Interviewer: The target is the CRISPR-associated endoribonuclease Cas2 from a Thermoprotei archaeon: MRVVVVYDISNDNKRFKLASELKRLGLSRIQRSAFTGMLDSSRLRDLYRICERYASDSRDIIHTFVLCGYDWSRRRAFGTYERRVVENVVLV

The starting nanobody is: QVQLQESGGGLVQAGGSLRLSCAASGTIFSYNDFGWYRQAPGKEREFVAAIEYNGITAYADSVKGRFTISRDNAKNTVYLQMNSLKPEDTAVYYCAVDVRDSSRFEYTDYWGQGTQVTVSS

Where do they meet?

Designer: On a largely basic surface. Numbering each chain sequentially, the binder's CDR2 and framework cover the target's helical Phe16, while acidic binder residues pair with target Arg15, Lys23, Arg29 and Arg32. CDR3 runs along the target strand at Ser28 to Ile30 and reaches Arg75 and Tyr81. Every structure and binding outcome here is computed, not measured.

Interviewer: Take the starting design as the reference. Say whether F105W with D109V raises predicted binding.

Designer: It doesn't; predicted binding is flat, so the reference stays. The binder's new tryptophan keeps target Arg75 but trades Tyr81 for Ala77. The valine gives up a salt bridge to target Lys23. Either both mutations matter little or they offset each other.

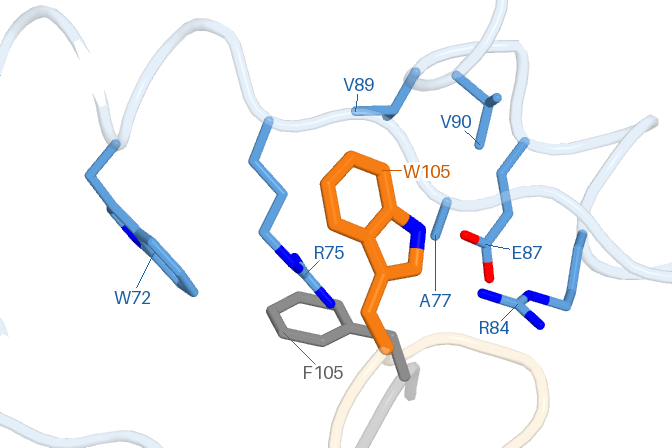
F105W near target Arg75 and Ala77, with the old side chain gray, the new one orange and target residues blue. These views use one predicted model apiece and draw its polar contacts as dashes; the discussion ignores those that don't recur across predictions.

Interviewer: If the binder carried D33E and R100W, would its predicted binding get stronger?

Designer: Yes, and this becomes the reference. The pose shifts, and the longer acid in CDR1 pairs with target Arg29 instead of Arg32. In CDR3, tryptophan rests against target Tyr81 as arginine did. Removing a positive charge near a basic surface plausibly helps, but this trial can't divide the credit.

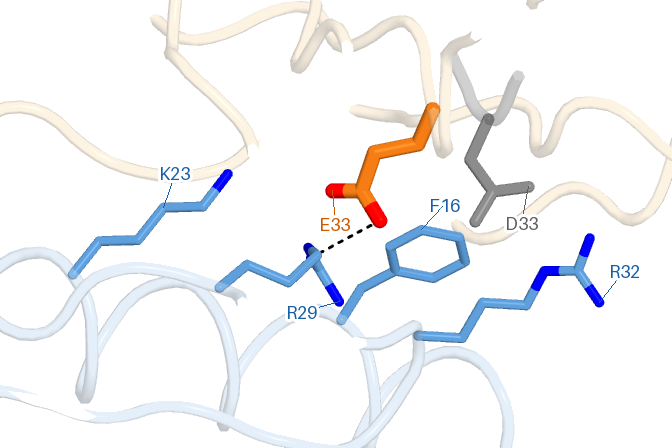
D33E with target Phe16, Lys23, Arg29 and Arg32.

Interviewer: Is predicted binding gained or reduced with S102P and F105G?

Designer: Reduced. Binder position 102 makes no stable contact either way. Binder Phe105 lies against target Ala77 in the reference, whereas glycine only grazes Ile30. Lost packing is a likely cause, though proline and glycine could also change the shape of CDR3.

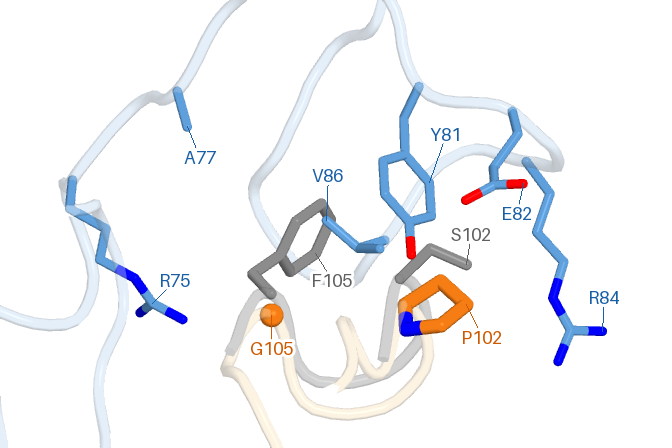
S102P and F105G near target Arg75, Ala77 and Tyr81.

Interviewer: I'm tempted to drop D98S with E106Y. Would that mean missing a better binder?

Designer: No, drop it; predicted binding declines, and no reliable pose emerges. In the reference, binder Asp98 pairs with target Lys23 and Arg29, while binder Glu106 just brushes Ser28, Arg29 and Ile30. Serine can't form salt bridges, and tyrosine may be too bulky, but neither explanation can be checked without a pose.

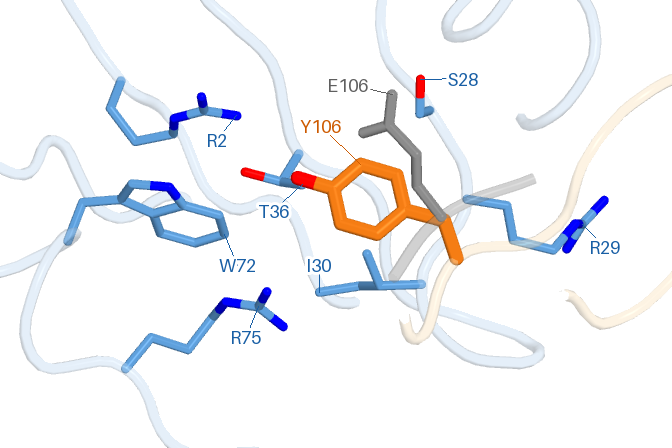
E106Y near target Ser28, Arg29 and Ile30.

Interviewer: Which direction does predicted affinity move with R104M?

Designer: Nowhere; it stays put, as does the reference. Both side chains at this CDR3 position only skim target Arg75, and binder Tyr107 loses its packing against target Ile30. Removing this peripheral positive charge brings no evident net benefit.

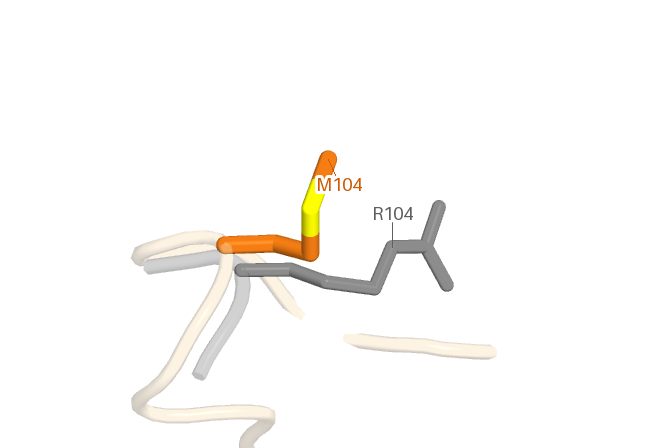
R104M, with no target residue near enough to be drawn.

Interviewer: Say whether F29L with Y107W raises predicted binding.

Designer: It doesn't; it lowers it, leaving the pose uncertain. Binder Phe29 only grazes target Val85 in the reference. Binder Tyr107 does much more, bonding backbone to backbone with target Arg29, packing against Arg29, Ile30 and Tyr81, and hydrogen bonding to Tyr81. I suspect the larger tryptophan disturbs that fit, though it isn't tested alone.

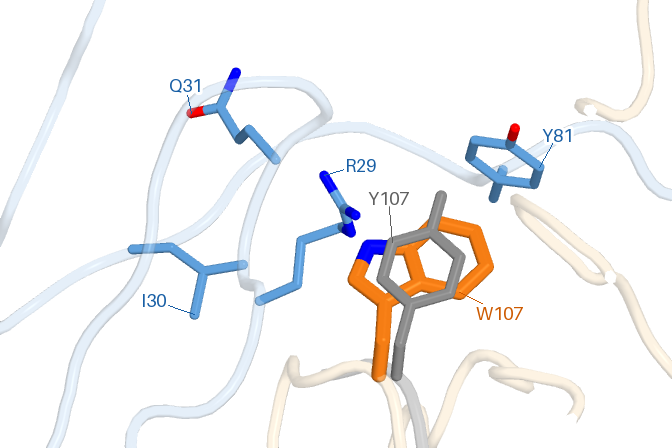
Y107W with target Arg29, Ile30, Gln31 and Tyr81.

Interviewer: If the binder carried D98P, would its predicted binding get stronger?

Designer: No, it would weaken. The salt bridges from binder Asp98 to target Lys23 and Arg29 disappear, proline makes no lasting contact, and the pose shifts. Proline may also strain the base of CDR3, but the serine variant fares poorly too, which suggests the charge matters.

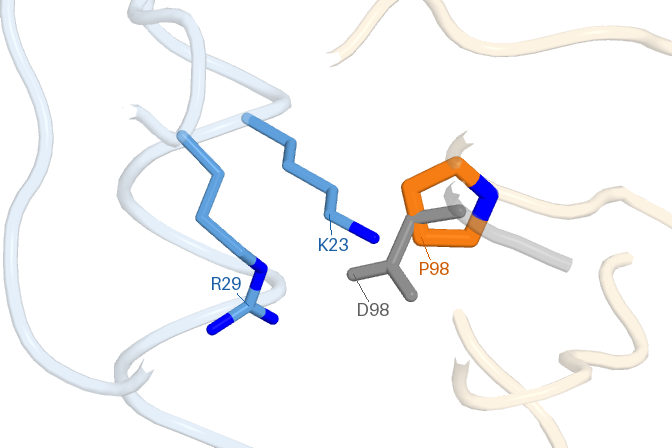
D98P with target Lys23 and Arg29.

Interviewer: Is predicted binding gained or reduced with F105L?

Designer: Gained, so this is the new reference. Binder Phe105 packs against target Ala77, while leucine reaches both Ala77 and Arg75. A branched aliphatic group may fit better beside the arginine's hydrocarbon stem. Tryptophan touches the same residues without a gain, although in an earlier design and alongside another mutation.

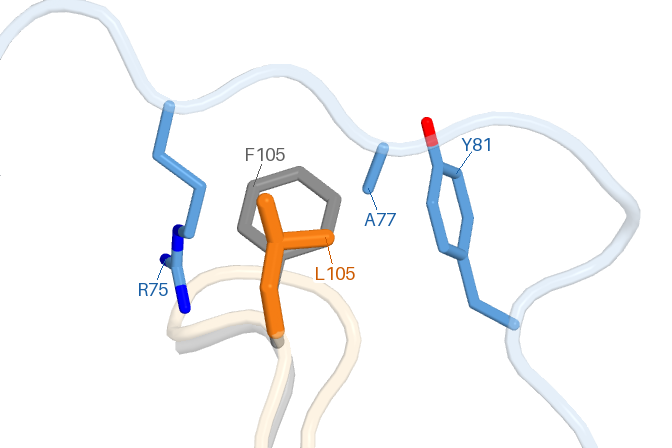
F105L with target Arg75, Ala77 and Tyr81.

Interviewer: I'm tempted to drop A58G. Would that mean missing a better binder?

Designer: Yes, keep it; it is predicted to bind better and becomes the reference. The contacts don't explain why. This CDR2 alanine packs against target Asn13 and Phe16, glycine hardly reaches them, and binder Asn32 loses contact with target Arg29. Since the pose shifts, removing the methyl may let the binder settle more comfortably against the helix.

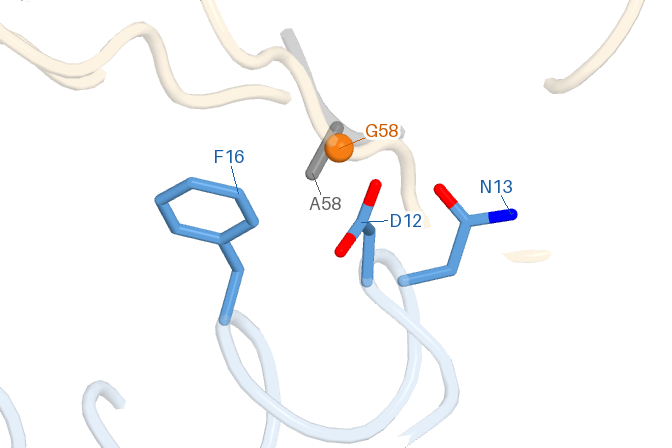
A58G with target Asp12, Asn13 and Phe16.

Interviewer: Which direction does predicted affinity move with T57I and G58R?

Designer: Sharply downward. The binder's isoleucine loses threonine's light contact with the target helix. The arginine forms a salt bridge with target Asp12 but sits near the like charges of Arg15 and Arg32. As the pose shifts, binder Ser30 meets target Tyr81, while binder Glu33 loses its contacts in the reference with target Phe16, Lys23 and Arg29. The new bridge seems to cost far more than it returns.

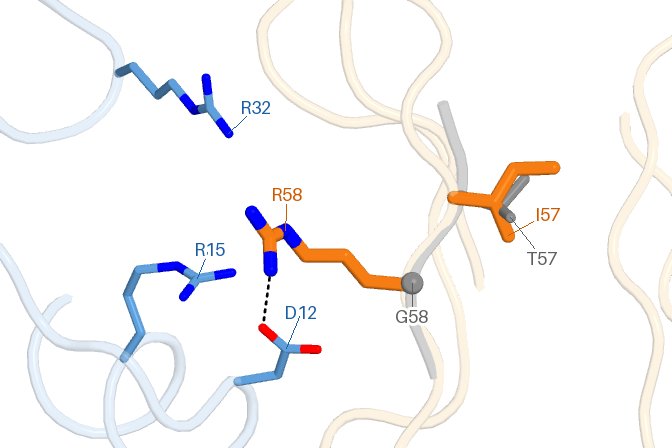
T57I and G58R near target Asp12, Arg15 and Arg32, with the old binder laid onto the new pose.

Interviewer: Say whether E106V raises predicted binding.

Designer: It does, and the reference now carries it. Valine packs against target Ser28 and Ile30 just as glutamate does, but a compact nonpolar group probably suits that patch better than an unpaired charge. The pose also adjusts: binder Asn32 regains target Arg29, binder Tyr53 meets target Arg83, and binder Leu105 forms a backbone hydrogen bond with target Arg75.

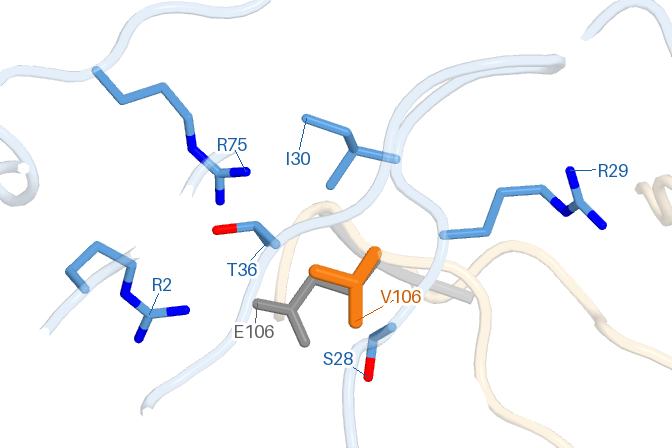
E106V with target Ser28, Ile30 and Arg75.

Interviewer: If the binder carried N32R and E33D, would its predicted binding get stronger?

Designer: No, it would weaken. The binder's new arginine pairs with target Glu82, replacing asparagine's packing against Arg29. The shorter acid returns to target Arg32, giving up Phe16, Lys23 and Arg29. In the shifted pose, binder Tyr53 moves from target Arg83 to Arg32. Glutamate's reach looks valuable, though the added positive charge may share the blame.

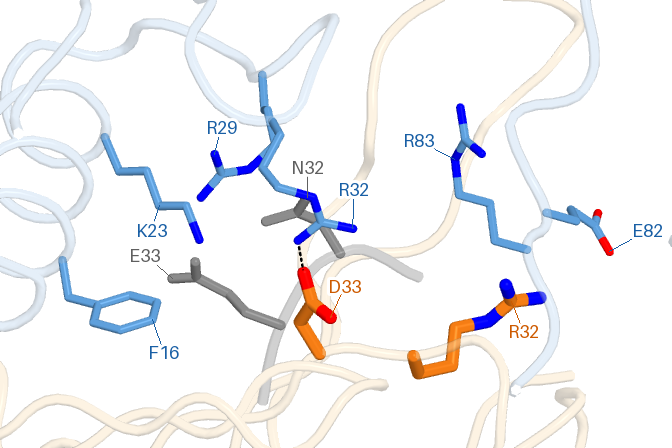
N32R and E33D with target Phe16, Lys23, Arg29, Arg32 and Glu82.

Interviewer: Is predicted binding gained or reduced with T27D and A50S?

Designer: Greatly reduced. Binder Thr27 only brushes target Val90, whereas binder Ala50 packs against target Phe16, and neither replacement holds a contact. The pose shifts, binder Asn32 leaves target Arg29, and binder Glu33 loses target Phe16 and Lys23. My guess is that a hydroxyl is unwelcome beside the Phe16 ring, but the aspartate could contribute.

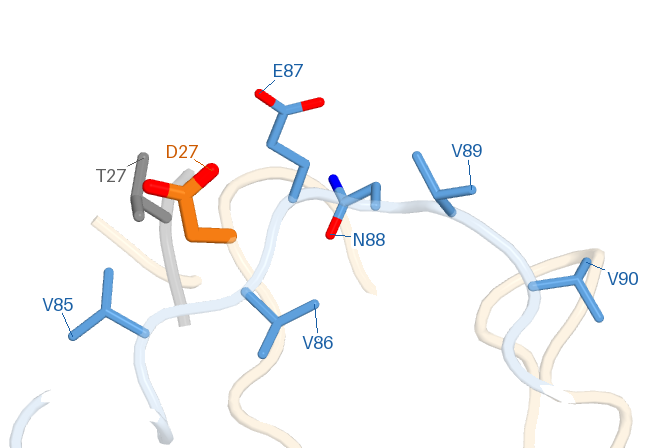
T27D near the target stretch from Val85 to Val90.

Interviewer: I'm tempted to drop Y31N with V106T. Would that mean missing a better binder?

Designer: No, drop it; predicted binding declines. Binder position 31 goes from no stable contact to grazing target Tyr81. Threonine keeps valine's contacts with target Ser28 and Ile30, but the pose moves, parting binder Asn32 from target Arg29 and binder Tyr53 from target Arg83. Threonine resembles valine in shape, so its polarity is a suspect, though the CDR1 mutation clouds that reading.

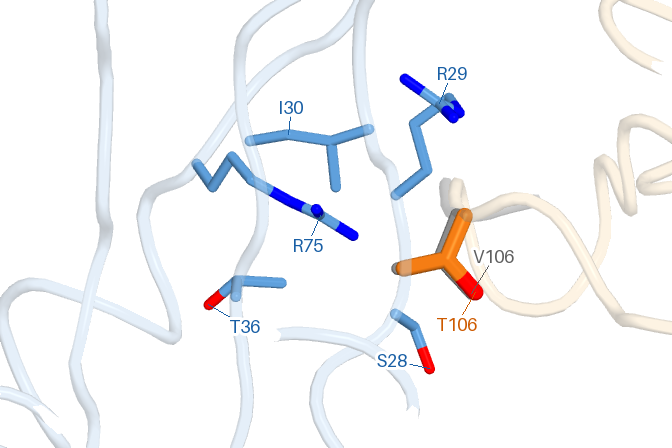
V106T with target Ser28, Arg29 and Ile30.

Interviewer: Which direction does predicted affinity move with E52L?

Designer: Downward. Leucine preserves this CDR2 position's packing against target Phe16 but loses the salt bridge to Arg32. Binder Tyr53 leaves target Arg83 to pack against and hydrogen bond with Arg32, and binder Ile56 loses target Phe16. Glutamate apparently serves both neighbors, offering carbon to the ring and charge to the arginine.

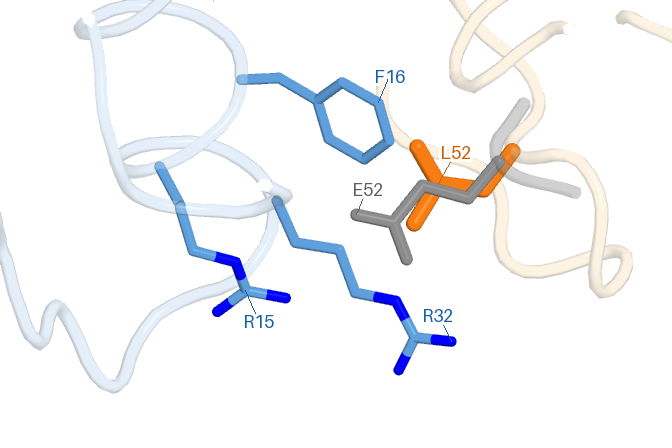
E52L with target Arg15, Phe16 and Arg32.

Interviewer: Say whether N32E with S102V raises predicted binding.

Designer: It doesn't; predicted binding is flat. The binder's new glutamate packs against target Arg32 as well as Arg29, without a salt bridge, and position 102 still has no stable contact. The pose shift costs binder Tyr53, Ile56 and Trp100 their packing against target Arg83, Phe16 and Tyr81, respectively. Simply adding an acid near arginines doesn't guarantee a gain.

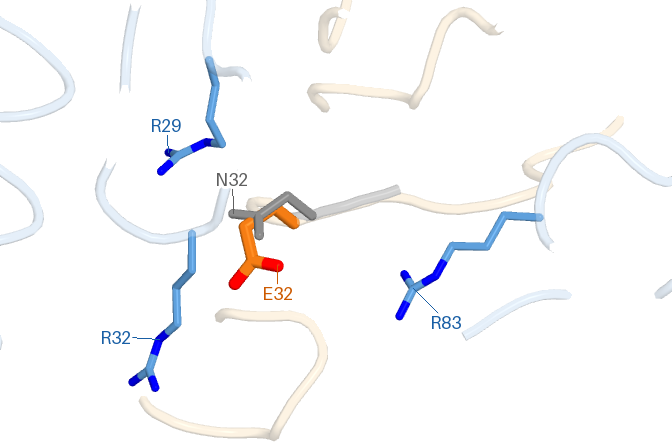
N32E with target Arg29, Arg32 and Arg83.

Interviewer: If the binder carried N54L and S102N, would its predicted binding get stronger?

Designer: No, it would stay about the same. Leucine in CDR2 only skims target Arg32, like the asparagine it replaces, and binder position 102 remains unengaged. The pose shifts and binder Tyr53 loses target Arg83, at no clear cost. Both mutated positions appear peripheral.

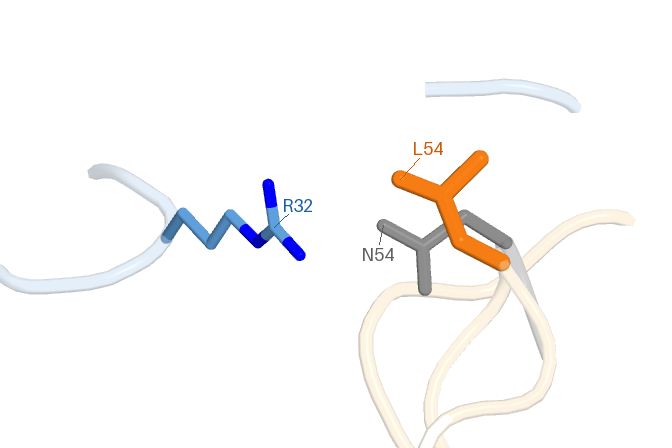
N54L beside target Arg32.

Interviewer: Which design comes out best overall?

Designer: The one carrying D33E, A58G, R100W, F105L and E106V. It is predicted to bind far better than the start, with a confidently modelled interface: QVQLQESGGGLVQAGGSLRLSCAASGTIFSYNEFGWYRQAPGKEREFVAAIEYNGITGYADSVKGRFTISRDNAKNTVYLQMNSLKPEDTAVYYCAVDVWDSSRLVYTDYWGQGTQVTVSS

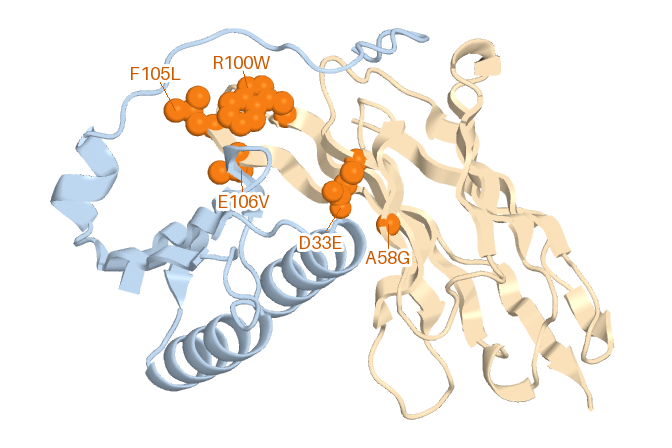
The final complex, with the target pale blue, the binder pale orange and side chains that differ from the start as orange spheres.

Interviewer: So what does this target want from a binder?

Designer: The predictions favor well-placed acids around nonpolar packing. Binder Glu33 and Asp98 pair with target Lys23 and Arg29, and binder Glu52 with target Arg32. Binder Phe47, Ala50 and Ile56 cover target Phe16, and nearby binder position 58 does best as glycine.

In CDR3, they favor leucine at 105 against target Arg75 and Ala77, and valine at 106 against target Ser28 and Ile30. Keep binder Trp100 beside target Tyr81, and binder Tyr107 with its backbone bond to target Arg29.

They argue against removing the binder's acids at 52 or 98. Less certainly, because the mutations come in pairs, they disfavor shortening its Glu33, arginine at 32 or 58, hydroxyls at 50 or 106, glycine at 105 and tryptophan at 107.